# Editing a minibinder against an integration host factor-like protein

The target is an integration host factor-like helix-two turn-helix domain-containing protein from Candidatus Hakubella thermalkaliphila, possibly just one domain of it. The site runs from an N-terminal loop along a helix that mixes small and hydrophobic side chains with arginines and lysines, and on to nearby residues from later in the chain.

Target sequence: MKVPQLSAEQRKMGICKAVRLRRERAAIKQKLRMGKLSLEQVISMDNEAVSKIKVIEILESLPKIGKLSARHIMEELEISPDRRIRGLGSRQREALLDYLDTRTRRSSSKKKRMKHGR

The starting design, a 70-residue minibinder, meets this site mainly through two helices: SRELREFRRVFERQLRQLRRELRRAIREVLGEPEPVVDEDEVEFLKDLLMNLNRGYMRRHPRVKREFMRQ

Predicted structure:
Amino acid sequence: MKVPQLSAEQRKMGICKAVRLRRERAAIKQKLRMGKLSLEQVISMDNEAVSKIKVIEILESLPKIGKLSARHIMEELEISPDRRIRGLGSRQREALLDYLDTRTRRSSSKKKRMKHGR
Amino acid sequence: SRELREFRRVFERQLRQLRRELRRAIREVLGEPEPVVDEDEVEFLKDLLMNLNRGYMRRHPRVKREFMRQ
Repeated sequence: MKVPQLSAEQRKMGICKAVRLRRERAAIKQKLRMGKLSLEQVISMDNEAVSKIKVIEILESLPKIGKLSARHIMEELEISPDRRIRGLGSRQREALLDYLDTRTRRSSSKKKRMKHGR
Repeated sequence: SRELREFRRVFERQLRQLRRELRRAIREVLGEPEPVVDEDEVEFLKDLLMNLNRGYMRRHPRVKREFMRQ
């Protein structure tokens, strides 16, 4: 009874898919950095590449969020630093979105208030 | 068991080969100079091998039980 081994073709196909997924993950992070993709959009994606990205890496990719801020957010929401998008429960998704929405709303409000004439 | 040791040996050998091939492909196709195959990518490769072995494990339930326990 022989233990099965992947054929050369199966290895090539598997490697090709892994490379494609890596490229897709990098592209998603770049779009987040450029502000062309939001956390809400990423969480809503039905995408194999996205599902495996660590939540902290997504946060670090957002505009104006550095590694220290991303770590702080994860700690405040009690989400493991190893947690991946696919492992987020509905309550954690809501908490993340609410946290970032509040942060964005406060930032927008400050810009409006700082317009000259006030 | 001898069956478990043989299964583990072949599985690990294939995983090492796949990791090397993936790292090379990342370097050559994506142009990353010092690519590291991350935990997600290792899990993907493990899933390839597990899918390959579904029939074998069905025919060898003792190996399935012991291997999956880890």

All structures and effects on binding described here come from computed models of the complex, not from measurements. Each trial edits the best design so far, called the incumbent, and is compared with it.

## Trial 1: E21W

Q: Does E21W make this a better binder?

A: No, it is predicted to be no different. In the binder's first helix, E21 forms a salt bridge with target R11 and rests against target I15. Tryptophan lies against both but cannot pair charges, and binder Q17 loses touch with R11. The added packing may offset these losses. The starting design remains the incumbent.

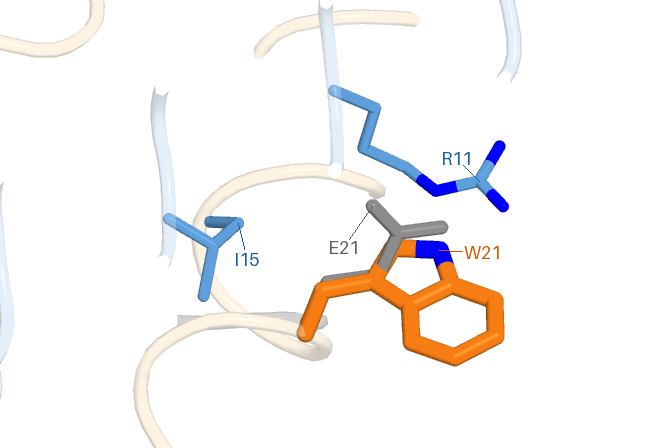
E21W beside target R11 and I15, with the old side chain in gray, the new one in orange and target residues in blue. Dashes in these pictures mark polar contacts in a single prediction; a bond that most other predictions lack is treated as absent in the text.

## Trial 2: L52N

Q: Does the L52N variant bind less well than the incumbent?

A: No, it is expected to bind just as well. L52, in the binder's second helix, covers target P4, Q5 and L6. Asparagine keeps only L6 of these but hydrogen-bonds to target Q10, while binder R13 loses its hydrogen bond to Q5. The new polar contact may compensate. The edit is not kept.

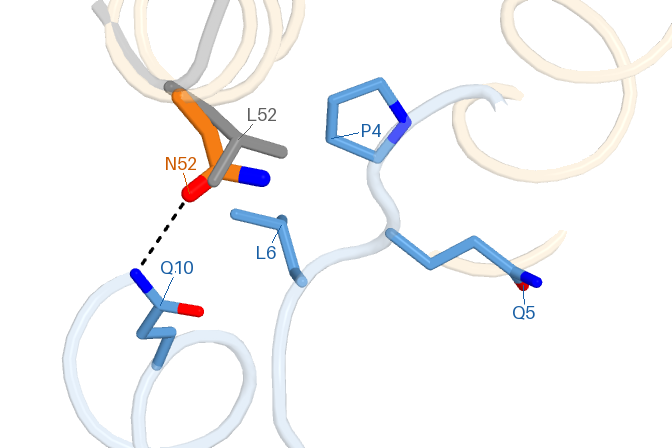
L52N with target P4, Q5, L6 and Q10.

## Trial 3: L22A

Q: Does the L22A variant lose affinity for the target?

A: No, predicted affinity is preserved. Binder L22, in the first helix, sits against target I15 and A18, whereas alanine only grazes I15. Binder L18 now reaches I15, perhaps covering for the missing bulk. The incumbent stands.

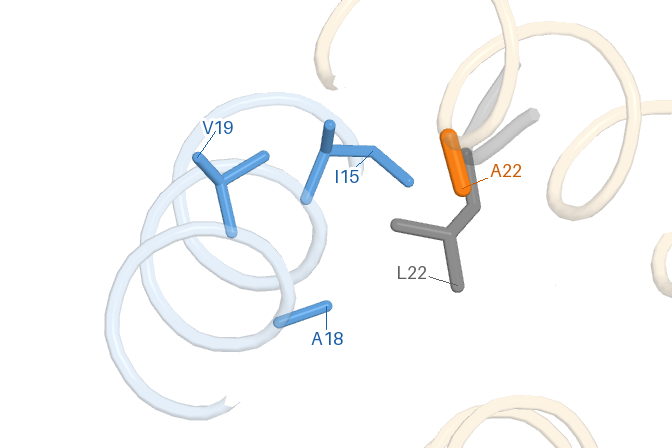
L22A near target I15, A18 and V19.

## Trial 4: Y56T

Q: Does Y56T make the binder–target association less stable?

A: No, modelled stability is about the same. The ring of binder Y56, in the second helix, spans target K2, V3 and P4. The smaller threonine meets target M1 instead. Binder F7 also reaches M1 and binder N53 picks up P4, so the target's loop stays covered. The edit is set aside.

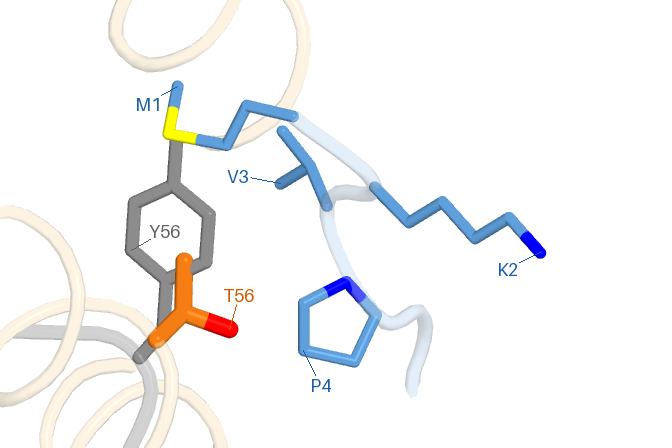
Y56T alongside target M1, K2, V3 and P4.

## Trial 5: L18M

Q: Does L18M help or hurt?

A: Neither, by prediction. Binder L18, in the first helix, nestles against target L6 and R11. Methionine, also hydrophobic but more flexible, keeps these contacts and extends to target I15 without evident benefit. Leucine stays.

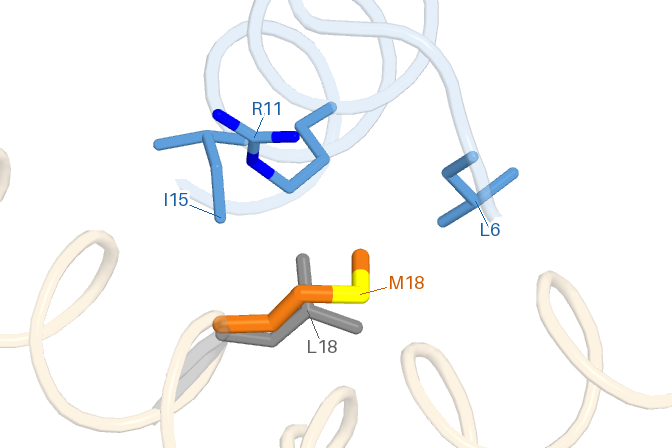
L18M with target L6, R11 and I15.

## Trial 6: L18Y

Q: Is L18Y worth making?

A: Not for binding; no change is expected. Tyrosine leaves target L6 and R11 for target G14 and I15, and hydrogen-bonds to the G14 backbone, which glycine leaves accessible. Elsewhere, salt bridges rearrange around binder D38 and D40, while binder L22 and F44 lose some packing. The gains and losses appear to cancel, and the incumbent stands.

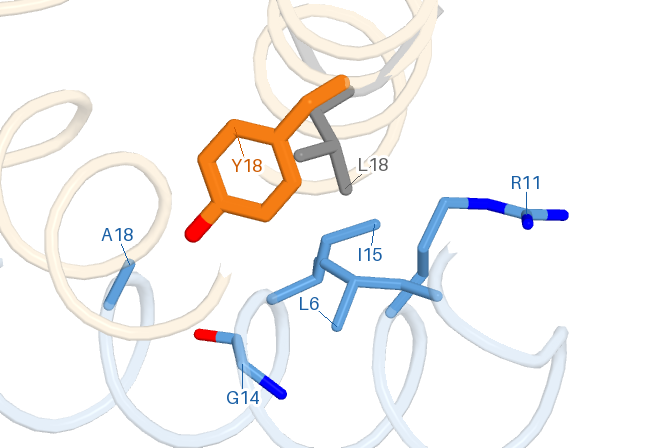
L18Y among target L6, R11, G14, I15 and A18.

## Trial 7: M57F

Q: Does M57F improve the binder?

A: No, computed binding is no different. Position 57 lies in the binder's second helix, but neither methionine nor phenylalanine holds a lasting contact with the target, which probably explains the result. Binder R59 newly meets target M1, to no clear effect. The edit is not kept.

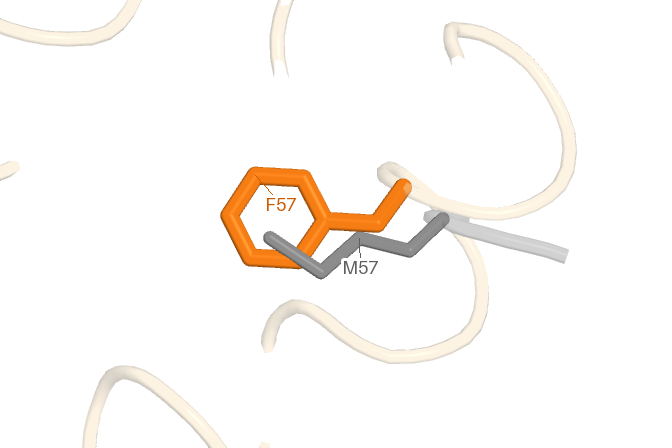
M57F, with no target residue close enough to be drawn.

## Trial 8: Q14H

Q: Does the Q14H variant bind less well than the incumbent?

A: Yes, it is predicted to bind less well. Binder Q14, in the first helix, hydrogen-bonds to the backbone of target P4 and L6 and leans on target Q5. Histidine touches Q5 and L6 but loses those bonds. Binder R13 and L52 also let go of Q5, and binder Q17 of target R11.

These secondary contacts disappear harmlessly in trial 1 or 2, so the backbone bonds are the likelier cause. Glutamine's flexible amide can donate and accept hydrogen bonds in a geometry that a rigid ring may not match. Glutamine stays.

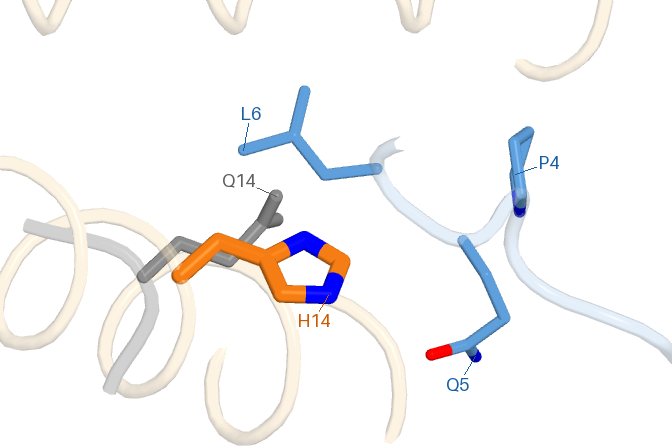
Q14H beside target P4, Q5 and L6.

## Trial 9: L49M

Q: Does the L49M variant lose affinity?

A: No, affinity holds in the model. Binder L49, in the second helix, presses against target L6, which methionine only brushes. Neighbouring binder L48 gains contact with L6, plausibly keeping that hydrophobic side chain sheltered. The incumbent is unchanged.

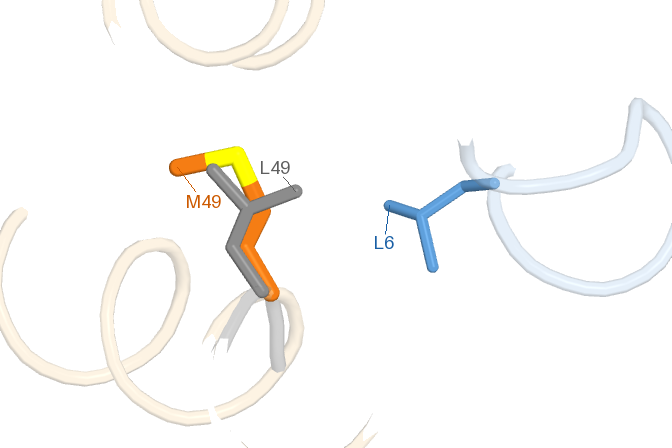
L49M next to target L6.

## Trial 10: E21S

Q: Does E21S destabilize the association?

A: No, predicted stability is about the same. Serine keeps glutamate's contact with target I15 but gives up the salt bridge to target R11, and binder Q17 again parts from R11. Since large and small replacements are both tolerated, this salt bridge seems to contribute little. The edit is not carried forward.

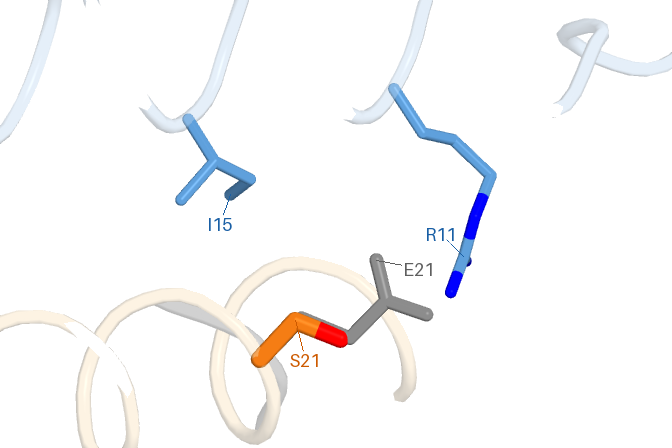
E21S with target R11 and I15.

## Trial 11: L48T

Q: Does L48T help or hurt?

A: It is predicted to do neither. Binder L48, in the second helix, lies over target G14, while the shorter, more polar threonine touches target L6 instead. Leucine's contact with G14 looks dispensable, but the swap offers no advantage and is not kept.

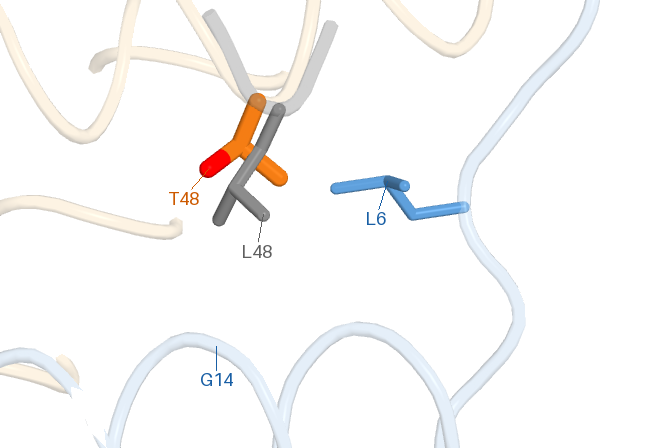
L48T near target L6 and G14.

## Trial 12: L22F

Q: Would L22F be worthwhile?

A: Not for binding, where no change is expected. Phenylalanine retains leucine's contacts with target I15 and A18 and adds target V19. Binder L18 also reaches I15, and binder R59 reaches target M1. Alanine, leucine and phenylalanine fare alike, suggesting that bulk here does not limit binding. The incumbent stands.

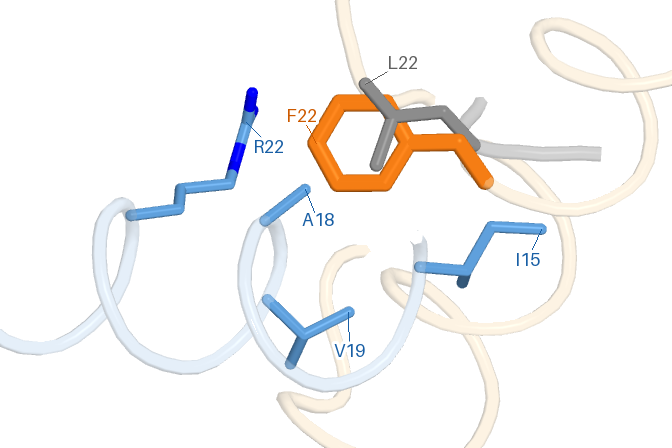
L22F among target I15, A18, V19 and R22.

## Trial 13: E41M

Q: Does E41M make this a better binder?

A: No, modelled binding is no different. Binder E41, early in the second helix, lies against target R22 and forms salt bridges with target R22 and R25. Methionine trades these for hydrophobic contact with target A18, and binder L48 shifts from target G14 to L6. Charged groups pay a price for shedding water, so these bridges may bring little net benefit. The edit is set aside.

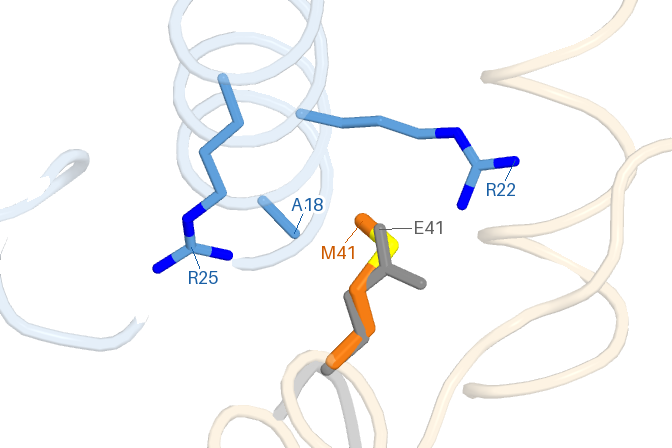
E41M with target A18, R22 and R25.

## Trial 14: Q17E

Q: Does the Q17E variant bind less well than the incumbent?

A: No, it is computed to bind just as well. Binder Q17, in the first helix, rests against target R11, and glutamate turns that contact into a salt bridge. As at position 21, pairing charges with R11 seems to matter little. The starting design is still the incumbent.

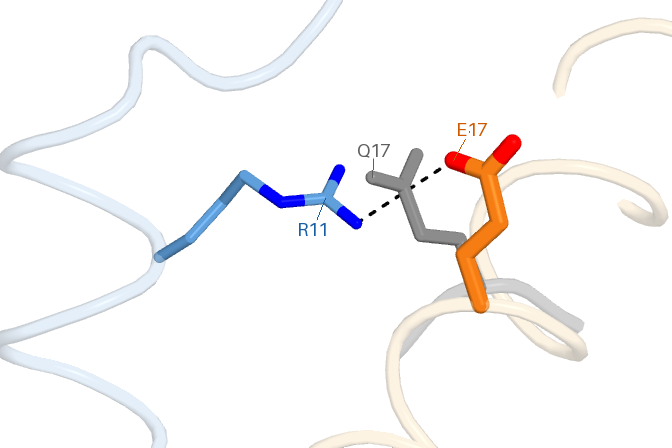
Q17E beside target R11.

## Trial 15: E41D

Q: Does the E41D variant lose affinity for the target?

A: No, it is predicted to gain affinity. Aspartate, one methylene shorter than glutamate, keeps the salt bridges to target R22 and R25 without lying against R22. Binder D40 now meets R25 and pairs with its charge, and binder E43 settles against target R84, although binder L48 leaves target G14.

Removing the charge with methionine is neutral, so charge alone is an unlikely explanation. The shorter acid may instead let its neighbours fit this basic patch more closely. The E41D variant becomes the incumbent.

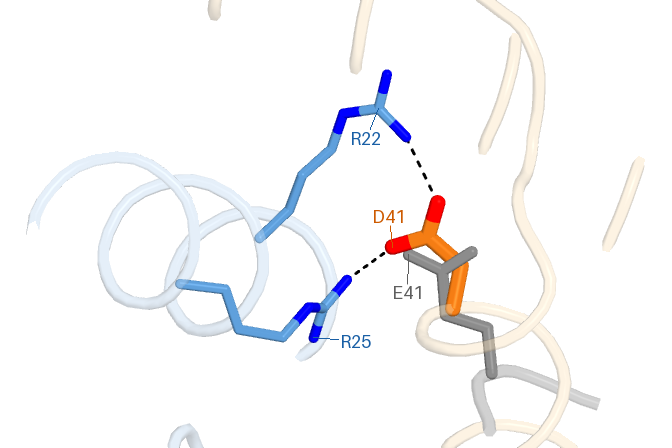
E41D with target R22 and R25.

## Trial 16: Q17E

Q: With D41 in the binder, does Q17E make the association less stable?

A: No, stability is expected to stay about the same. Glutamine touches target R11, but this time glutamate makes no persistent target contact. The edit is thus neutral with or without a salt bridge, suggesting that position 17 is peripheral. It is not kept.

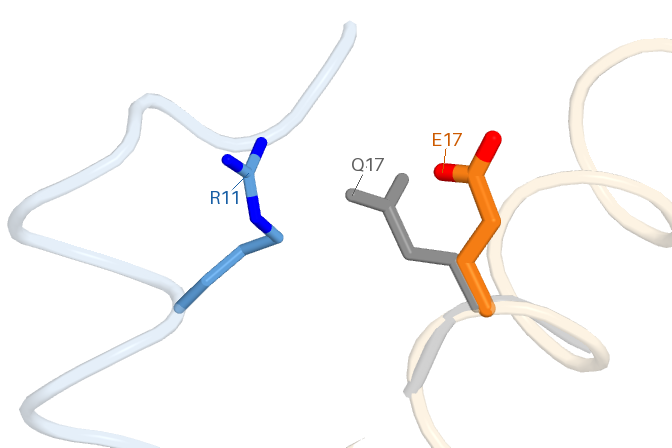
Q17E near target R11.

## Trial 17: I26W

Q: Does I26W help or hurt?

A: It hurts predicted binding. Binder I26, in the first helix, sits against target R22, and so does tryptophan. However, binder V29 loses target V19, and binder L30 loses target V19 and R22. The bulky ring probably props the end of this helix away from the target. Isoleucine stays.

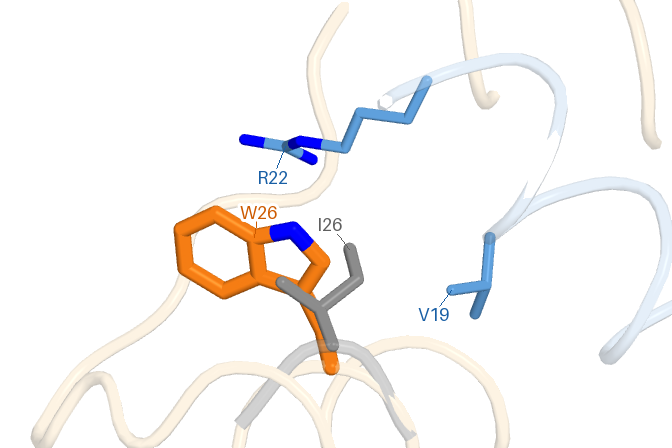
I26W beside target V19 and R22.

## Trial 18: D40Y

Q: Is D40Y worth making?

A: Probably, yes. A gain in binding is predicted. Binder D40, near the start of the second helix, touches target R25 and forms salt bridges with target R25, K29 and R84, but it also sits near the like charge of target E57. Tyrosine lies against target R25, I53 and E57, and hydrogen-bonds to E57 and the backbone of target K54. Binder F44 gains contact with target G14, while binder E43 loses its packing against R84, and binder E43 and D47 lose salt bridges to target R86.

Relieving the repulsion, burying a ring and satisfying its hydroxyl together seem to outweigh the lost charge pairs. The edit is kept.

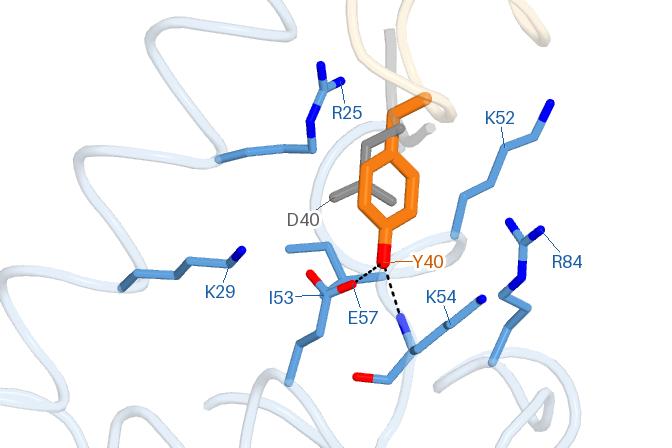
D40Y among target R25, K29, I53, K54, E57 and R84.

## What this target wants from a binder

The best design overall is E41D+D40Y. It is predicted to bind far better than the start, and its interface is modelled with confidence.

Final sequence: SRELREFRRVFERQLRQLRRELRRAIREVLGEPEPVVDEYDVEFLKDLLMNLNRGYMRRHPRVKREFMRQ

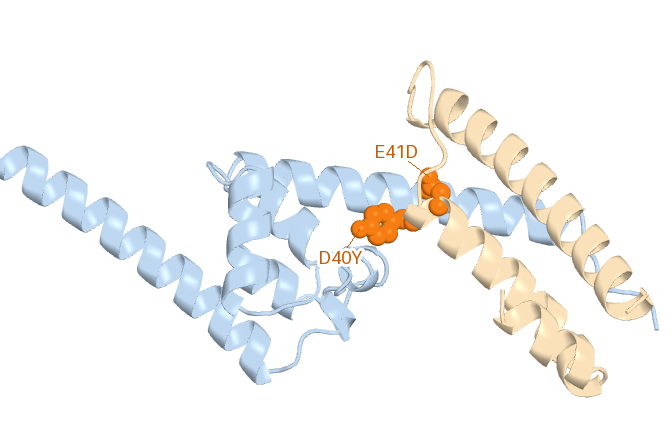
The final complex, with the target in pale blue, the binder in pale orange and the side chains changed by E41D+D40Y as orange spheres.

The predictions favor a short acid at binder position 41, facing target R22 and R25, and a tyrosine at position 40, offering both packing and hydrogen bonds around target I53, K54 and E57. Binder E32, D38, E43 and D47 supply further partners for the target's basic residues, though none is edited here.

Along the target's N-terminal loop, the predictions favor glutamine at binder position 14, bonded to the backbone of target P4 and L6. Along the adjoining target helix, they favor a modest hydrophobic side chain at binder position 26, leaving binder V29 and L30 seated on target V19. Binder F44 also covers much of that helix, but its importance is untested.

Binder positions 17, 18, 21, 22, 48, 49, 52, 56 and 57 tolerate the single edits tried, with no predicted gain from extra packing or a further salt bridge to target R11. The choices the predictions disfavor are histidine at position 14, a ring as bulky as tryptophan at position 26, and an acid at position 40 next to target E57.